Side-chain requirements for a minibinder against an aminoglycoside phosphotransferase family protein

A site assembled from helices, strands and loops poses a mixed chemical problem. A binder has to cover nonpolar side chains of different shapes without crowding them, while compensating any polar group that it removes from water. Here the site belongs to an aminoglycoside phosphotransferase family protein from Bacillales, and its partner is a minibinder of 63 residues. All structures are predicted, and the binding outcomes are computed from them rather than measured.

The target sequence is: MWKESLAGVKSVELVKGLAKQLVFFLVGLHSISGEKVSRDLNLNVRNPREEMYNLYDKIQYKLFPSIRKDAQKEISQSFETFLKGEALSNLGITLLHGDFGASNILWNPETSMISGIIDFGGSGLGDPAYDFAGIFSSYGEDFFNMCINLYPNGTEIFERVKFYKSTFALQEALHGFENNDRQAFENGIKDYR

The starting binder sequence is: MTEEQIEKFIREIAEVFKKQPDNNGKLEAEVEDGFFAIFVLDPDDEDDDVDEDGFSLRIRYRN

Modelled complex:
């Protein structure tokens, strides 16, 4: 079983084919009834407003002392716009992978097919946009745009995807801070100093 | 999650793979300590119980 980054793939048709496979998987995954899953599997519900509010609070308390003032303002504006936004009202909660990115998506370059999806340990019910933030973070904007254009109602989730992706470096920095992992802290905070 | 709940979850995910346009019909789930991974097996693997559609799912517990 093989794992390979898309960075080395030069065929537009191969990249489009992989985007179709990933989106078809996510459409199927996100179509599983949250009611059925909650009843049968007792999975965690990830309330996006509550989760992002708690994340914002921790970033302010633990990370802002290490973040330059102009970046603090940008972070605050981004979180406050998201948390006060009406996009989270009536949000459909679906089954997520929860960590859907390159490290957890296995690809066979000989067949140009997905050969595995791993680490469902963070899976639960939540905002389907979150799984696309992992794609964006792992594979970049061009590939993310291919994926979101294939996703039903992709335009409706686009801004939430961008917001979630924008928090990932800060989440890594926060993890590093909380667990005394200097590498994770430095990697996450570097662009905010 | 109980072992029964993990297997139900795996089977839900397997149905997503089964519905893919180019499914190969063979999946393996590996379970460890309450988490799992799903792999698409090489079509040349022959040791599977297939259903009426030629689709198989094998669940393997580590340890």
């Amino acid at each position: 079983m093989w794992k390979e980054s898309l960075a080395g793939v030069k065929s537009v048709e191969l990249v489009k084919g992989l985007a179709k496979q990933l989106v078809f998987f996510l459409v199927g995954l996100h179509s599983i009834s949250g009611e059925k899953v909650s009843r049968d599997l007792n999975l965690n519900v990830r309330n996006p407003r509550e989760e992002m509010y708690n994340l914002y609070d921790k970033i302010q308390y633990k990370l802002f002392p290490s973040i330059r003032k102009d970046a603090q303002k940008e972070i605050s504006q981004s979180f406050e716009t998201f948390l006060k936004g009406e996009a989270l009202s009536n949000l459909g909660i679906t089954l997520l992978h929860g960590d859907f990115g390159a490290s957890n998506i296995l690809w066979n370059p000989e067949t140009s097919m997905i050969s595995g999806i791993i680490d469902f340990g963070g899976s639960g019910l939540g905002d389907p946009a979150y799984d696309f933030a992992g794609i964006f973070s792992s594979y970049g904007e061009d590939f993310f745009n291919m994926c979101i254009n294939l996703y039903p109602n992709g335009t409706e989730i686009f801004e939430r995807v961008k917001f979630y992706k924008s928090t990932f470096a800060l989440q890594e920095a926060l993890h590093g801070f909380e667990n005394n992992d200097r590498q994770a802290f430095e990697n996450g905070i570097k662009d905010y100093r | 999650m109980t072992e029964e709940q993990i297997e139900k979850f795996i089977r839900e995910i397997a149905e997503v793979f089964k519905k893919q346009p180019d499914n190969n019909g063979k999946l393996e789930a590996e379970v460890e300590d309450g988490f799992f991974a799903i792999f698409v097996l090489d079509p040349d693997d022959e040791d599977d119980d297939v259903d009426e559609d030629g689709f198989s799912l094998r669940i393997r517990y580590r340890n």

In the starting model, the binder's first helix lies against target residues including Phe25, Leu41 and Phe120, while its second strand forms backbone hydrogen bonds along the target segment from Ser115 to Phe120. Each candidate carries one or more replacements in the parent sequence, meaning the best binder so far, and is compared with it. Only a candidate that improves on its parent passes its replacements forward.

The candidate carrying Ala37Leu and Ile38Trp is predicted to bind about as tightly as the parent sequence. In the parent's second strand, Ala37 rests on target Ile118 and Ile38 shares a backbone hydrogen bond with target Ile117, whereas both larger residues only graze this segment. Binder Phe39 loses target Leu106 and Ile118, and binder Ile13 loses target Phe25. New helix contacts with target Leu41 and Phe120 may compensate, but neither replacement is kept.

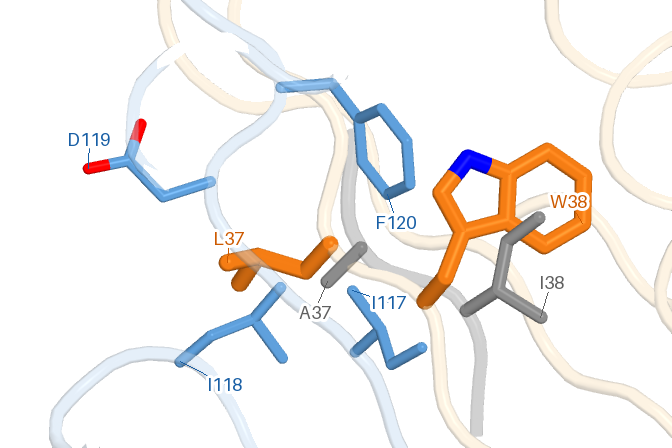
Ala37Leu and Ile38Trp are shown near target Ile117, Ile118, Asp119 and Phe120, with old side chains in gray, new ones in orange and target residues in blue. Dashes in these pictures mark polar contacts in a single prediction; the description keeps to bonds found in a majority of the models.

Introducing Ile13Leu and Phe17Met brings a decline in predicted binding. Both positions lie in the first helix, where residue 13 keeps target Phe120 but loses target Phe25, and residue 17 keeps target Phe25 but loses target Ile117. Contacts gained earlier in the helix do not rescue the candidate. Since both new residues are hydrophobic, shape is the likely difficulty, although their effects cannot be separated.

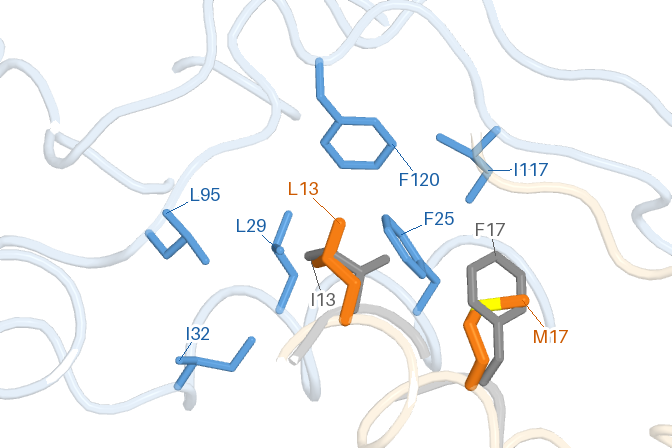
Ile13Leu and Phe17Met are shown among target Phe25, Leu29, Ile32, Leu95, Ile117 and Phe120.

Lys8Arg is expected to leave the binder holding the target about as tightly as before. Arginine at this helix position settles against target Leu41, which lysine only brushes. The positive charge is conserved, and the added contact appears too modest to matter.

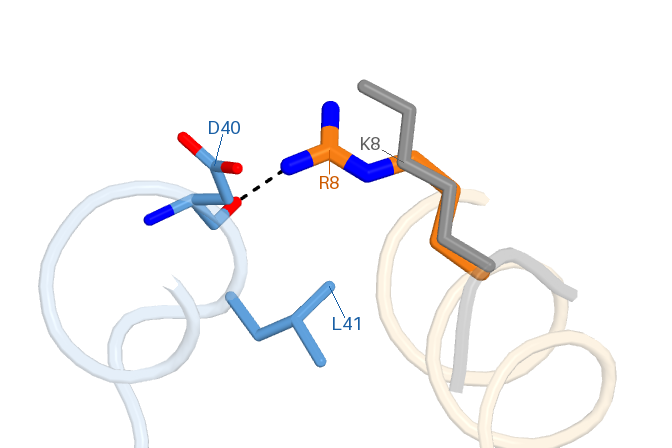
Lys8Arg is shown beside target Asp40 and Leu41.

Ala37Gln has no appreciable effect on computed binding. Glutamine lies against target Ile118 as alanine does, while neighbouring binder Phe36 loses its backbone hydrogen bond to target Phe120. This strand position seems to accept a longer, neutral polar side chain without profiting from it.

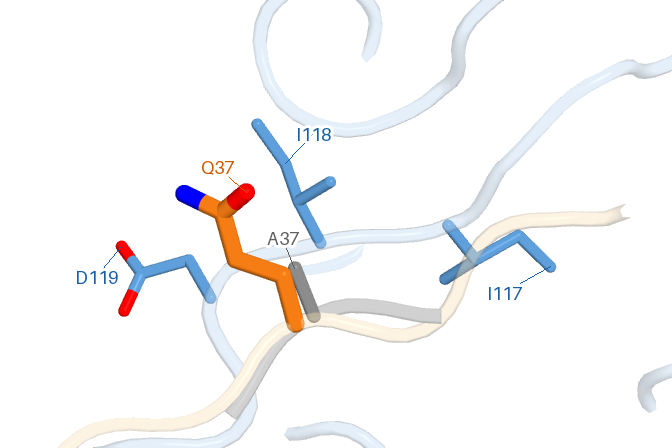
Ala37Gln is shown with target Ile117, Ile118 and Asp119.

The modelled interaction between the target and the candidate carrying Phe17Pro and Ala37Glu suffers severely. In the parent, Phe17 contacts target Phe25 and Ile117, and Ala37 contacts target Ile118, but the candidate cannot be placed reliably. Proline removes an aromatic ring and tends to disrupt helices, while glutamate brings a charge close to target Asp119. Either or both could be responsible.

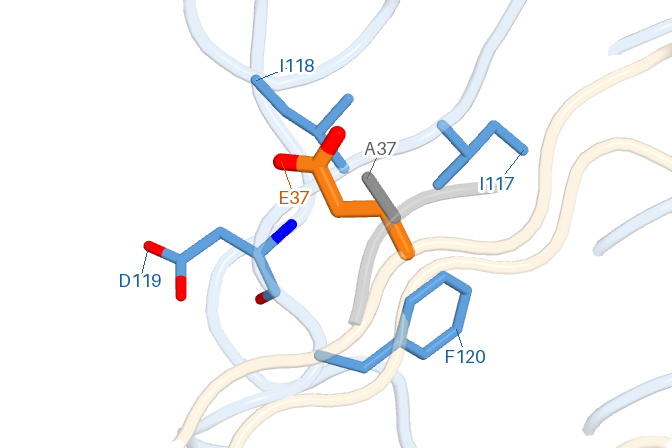
Ala37Glu is shown near target Ile117, Ile118, Asp119 and Phe120, with the candidate superimposed on the parent's pose.

The Phe36Val candidate is predicted to bind more tightly than the parent sequence, and it becomes the new parent. Valine preserves this strand residue's backbone hydrogen bonds to target Asp119 and Phe120, as well as its packing against the latter. In the helix, binder Lys8 now meets target Leu41 and binder Phe9 reaches target Phe120. A smaller, beta-branched residue suits a strand and may also let the helix settle closer.

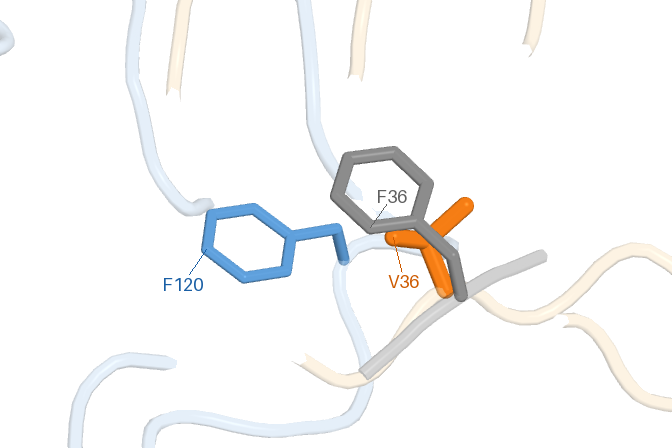
Phe36Val is shown against target Phe120.

Introducing Asp22Glu produces essentially no shift in predicted binding. The longer loop residue lies against target Met113, which aspartate scarcely reaches, and binder Gln20 gains a hydrogen bond to the backbone of target Gln21. These additions bring no evident advantage, so Asp22 stays.

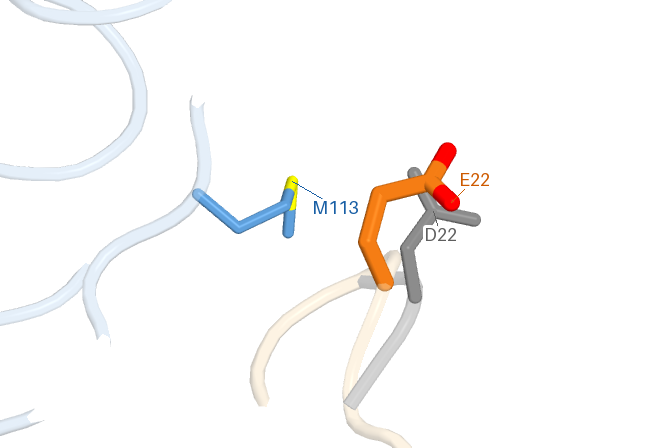
Asp22Glu is shown beside target Met113.

According to the prediction, Gln5Glu leaves the binder attached about as firmly as its parent. Glutamine near the start of the helix rests on target Leu41, whereas glutamate only skims target Leu41 and Asn42, perhaps because a charged group prefers water. Binder Gln20 again gains its bond to the backbone of target Gln21.

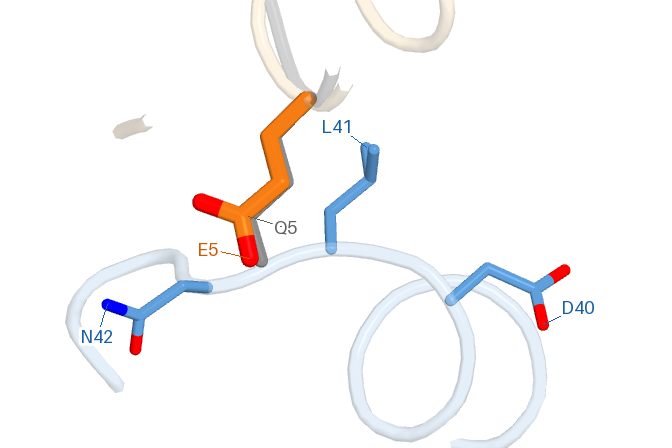
Gln5Glu is shown near target Asp40, Leu41 and Asn42.

Phe9Ile together with Ile38Thr greatly weakens predicted binding. The parent's Phe9 projects from the helix into a cluster of target Leu41, Leu95, Phe120 and Ser123, and its Ile38 pairs with the backbone of target Ile117. No trustworthy arrangement emerges for the candidate. Both replacements reduce nonpolar surface, a plausible cause that cannot be assigned to either alone.

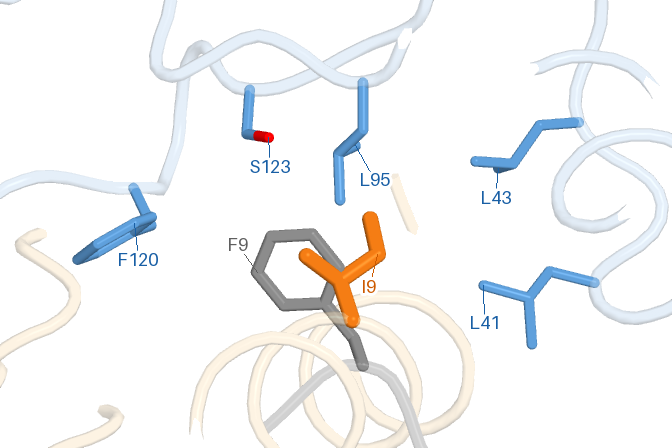
Phe9Ile is shown among target Leu41, Leu43, Leu95, Phe120 and Ser123.

The computed interaction between the target and the Ile38Met candidate is largely unaffected. Methionine keeps the strand's hydrogen bond to target Ile117, which involves only backbone atoms, and adds no packing of its own. Binder Ile13 loses target Phe25 and binder Val16 loses target Ile32, without apparent cost.

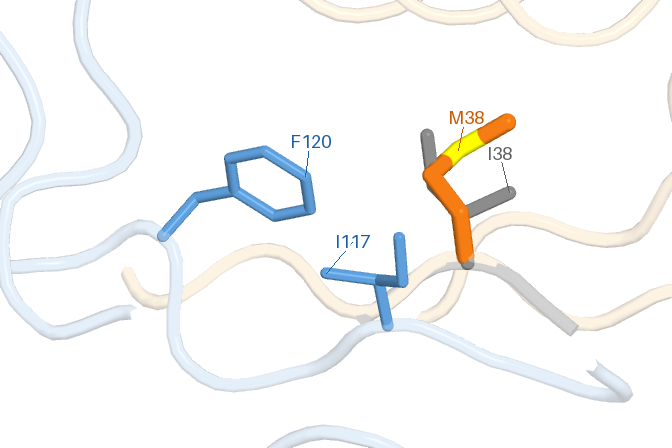
Ile38Met is shown with target Ile117 and Phe120.

The Phe9His candidate is predicted to bind less tightly than the parent sequence. Histidine retains target Leu41 and Leu95, adds target Leu43 and forms a hydrogen bond to target Ser123, but loses target Phe120. The salt bridge from binder Glu12 to target Lys36 also disappears, as does the contact between binder Val16 and target Ile32. A hydrogen bond probably does not repay the cost of placing a smaller, more polar ring in this mostly hydrophobic cluster.

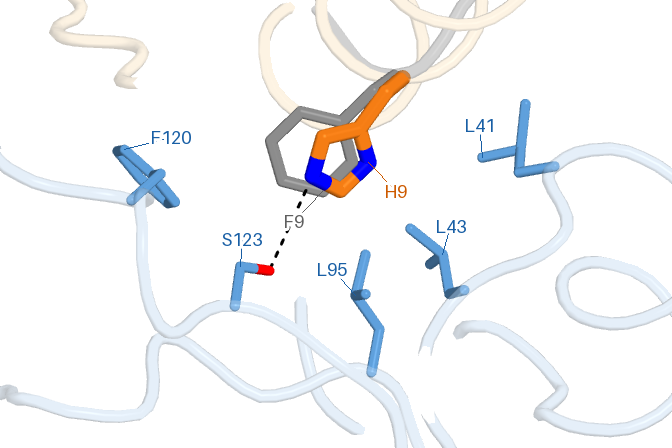
Phe9His is shown among target Leu41, Leu43, Leu95, Phe120 and Ser123.

Introducing Val16Tyr causes a steep decline in predicted binding. The helix valine sits against target Phe25, Gly28 and Ile32, while the tyrosine candidate has no dependable bound structure. Because glycine lacks a side chain, it allows helices to approach closely, and a bulky ring opposite it may force them apart.

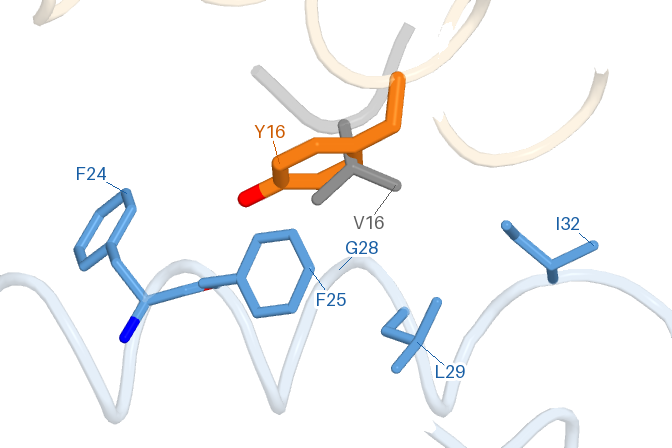
Val16Tyr is shown near target Phe24, Phe25, Gly28, Leu29 and Ile32, with the candidate superimposed on the parent's pose.

Phe39Tyr is expected to leave binding about as tight as in the parent. The ring at this strand position still covers target Leu106 and Ile118 and now also touches target Met1. The shared aromatic surface presumably does the work, with the hydroxyl merely tolerated.

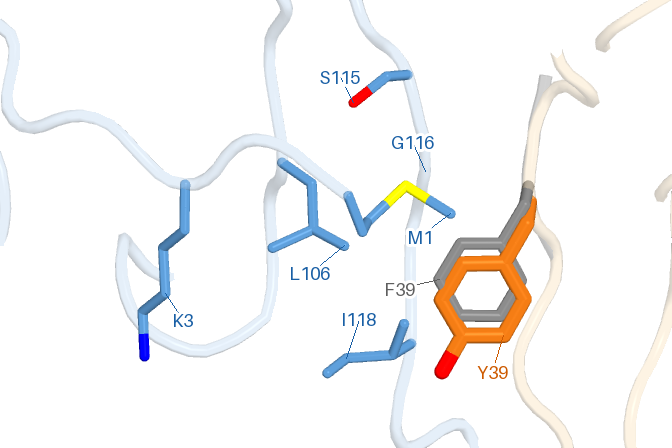
Phe39Tyr is shown with target Met1, Lys3, Leu106, Ser115, Gly116 and Ile118.

Ile13Val has little or no effect on modelled binding. Although shorter by a carbon, valine reaches from the helix to the same target residues, Phe25 and Phe120. It shares the beta branching of isoleucine, which may preserve the fit.

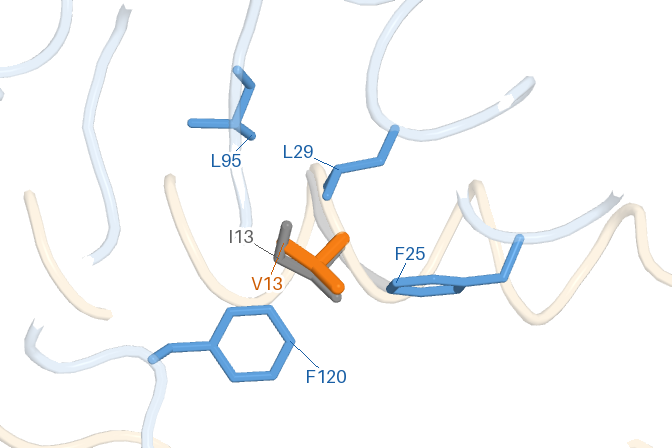
Ile13Val is shown among target Phe25, Leu29, Leu95 and Phe120.

The predicted interaction between the target and the Phe39Ser candidate suffers. Phenylalanine spans target Leu106 and Ile118, whereas serine makes only glancing contact with target Ile117 and Ile118. Binder Ile38 gains target Phe120, but this does not restore the result. Taken with the tolerated tyrosine, the loss suggests that position 39 needs a broad nonpolar face.

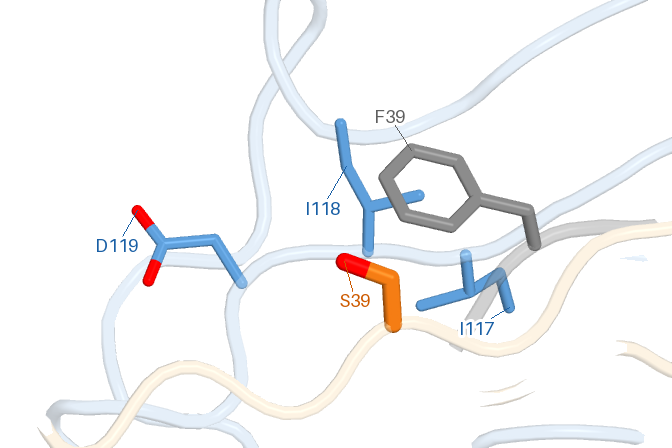
Phe39Ser is shown near target Ile117, Ile118 and Asp119, with the parent superimposed on the candidate's pose.

The Ile38Phe candidate is predicted to bind more tightly than the parent sequence and takes its place. The strand keeps its backbone bond to target Ile117, and the new ring lies against target Phe120, whose packing with binder Val36 is lost. Binder Gln20 also gains hydrogen bonds to the backbone of target Gln21 and Phe25. The ring may have just the shape needed to meet target Phe120, since neither methionine nor tryptophan, the latter tried alongside Ala37Leu in an earlier parent, makes that contact.

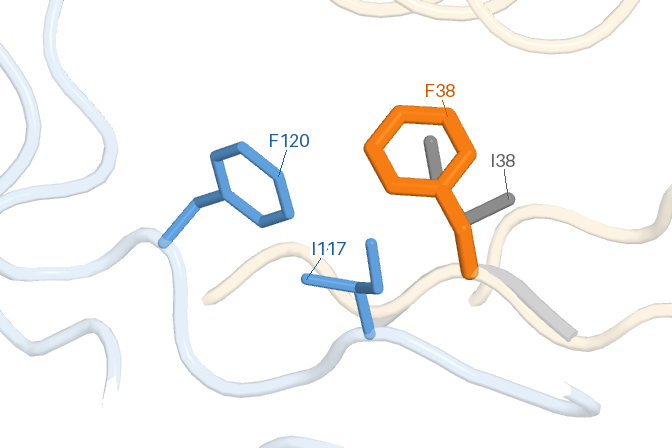
Ile38Phe is shown with target Ile117 and Phe120.

Introducing Glu12Leu and Ala37Ser yields an improvement in predicted binding, and both are carried forward. In the helix, position 12 trades a salt bridge with target Lys36 for nonpolar contact with target Ile32, while binder Val16 shifts from target Ile32 to target Leu29. In the strand, serine stays against target Ile118 and adds a hydrogen bond to the backbone of target Asp119. The gain could reflect hydrophobic burial, the new bond or both, as no candidate separates them.

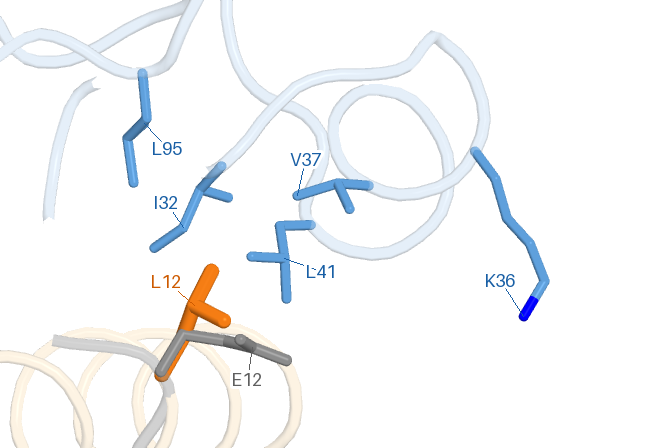
Glu12Leu is shown among target Ile32, Lys36, Val37, Leu41 and Leu95.

Gln20Met and Glu32Val together are expected to leave the binder holding on about as tightly as its parent. In the loop, methionine lies against target Gln21 and Phe25 but gives up glutamine's hydrogen bonds to their backbone and its contact with target Phe24. Binder Val16 also loses target Leu29. Binder position 32, in the first strand, has no persistent target contact in either form. Nonpolar packing may offset the lost bonds, and the parent is retained.

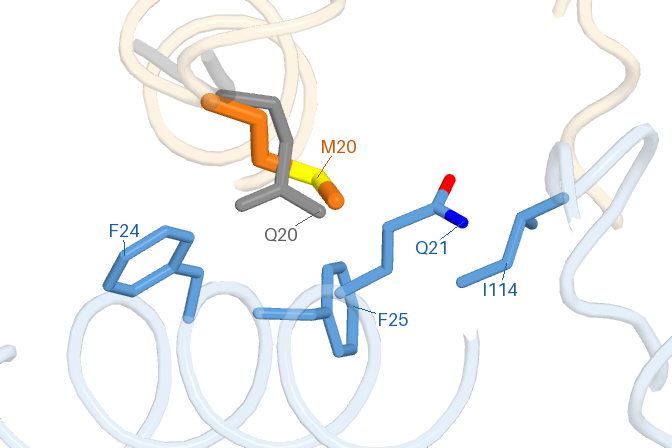
Gln20Met is shown with target Gln21, Phe24, Phe25 and Ile114.

The best design therefore carries Glu12Leu, Phe36Val, Ala37Ser and Ile38Phe. It is predicted to bind far better than the starting binder, and its interface is modelled with confidence.

Its sequence is: MTEEQIEKFIRLIAEVFKKQPDNNGKLEAEVEDGFVSFFVLDPDDEDDDVDEDGFSLRIRYRN

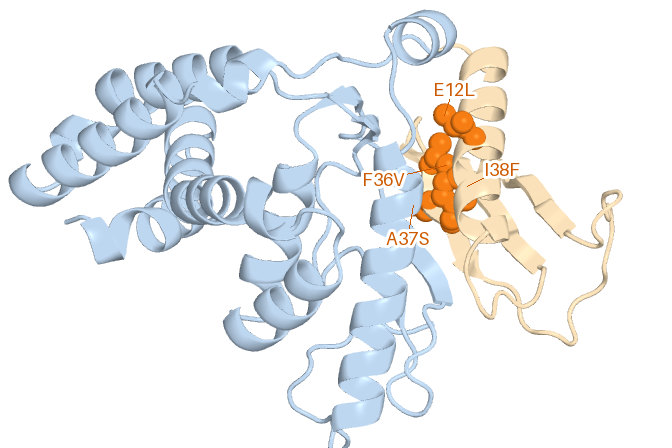
The whole final complex is shown with the target in pale blue, the binder in pale orange and the side chains that differ from the start as orange spheres.

The predictions favour a binder that pairs a strand with the target backbone at Ser115, Ile117, Asp119 and Phe120, through binder positions 36, 38 and 40. On that strand they prefer a compact valine at 36, a phenylalanine at 38 against target Phe120, and an aromatic ring at 39 over target Leu106 and Ile118. Binder position 37 accepts several neutral residues, and serine there is favoured in combination with leucine at 12.

On the binder helix, the favoured face is hydrophobic, with Phe9 in the cluster around target Leu41, Leu95 and Phe120, isoleucine or valine at 13, a small valine at 16 opposite target Gly28, and Phe17 against target Phe25 and Ile117. Binder positions 5, 8, 20, 22 and 32 tolerate the replacements tried. The predictions argue against a polar ring at 9, a bulky ring at 16 and a small polar residue at 39. They also disfavour Ile13Leu with Phe17Met and, much more strongly, Phe17Pro with Ala37Glu and Phe9Ile with Ile38Thr, although that evidence applies only to each pair as a whole.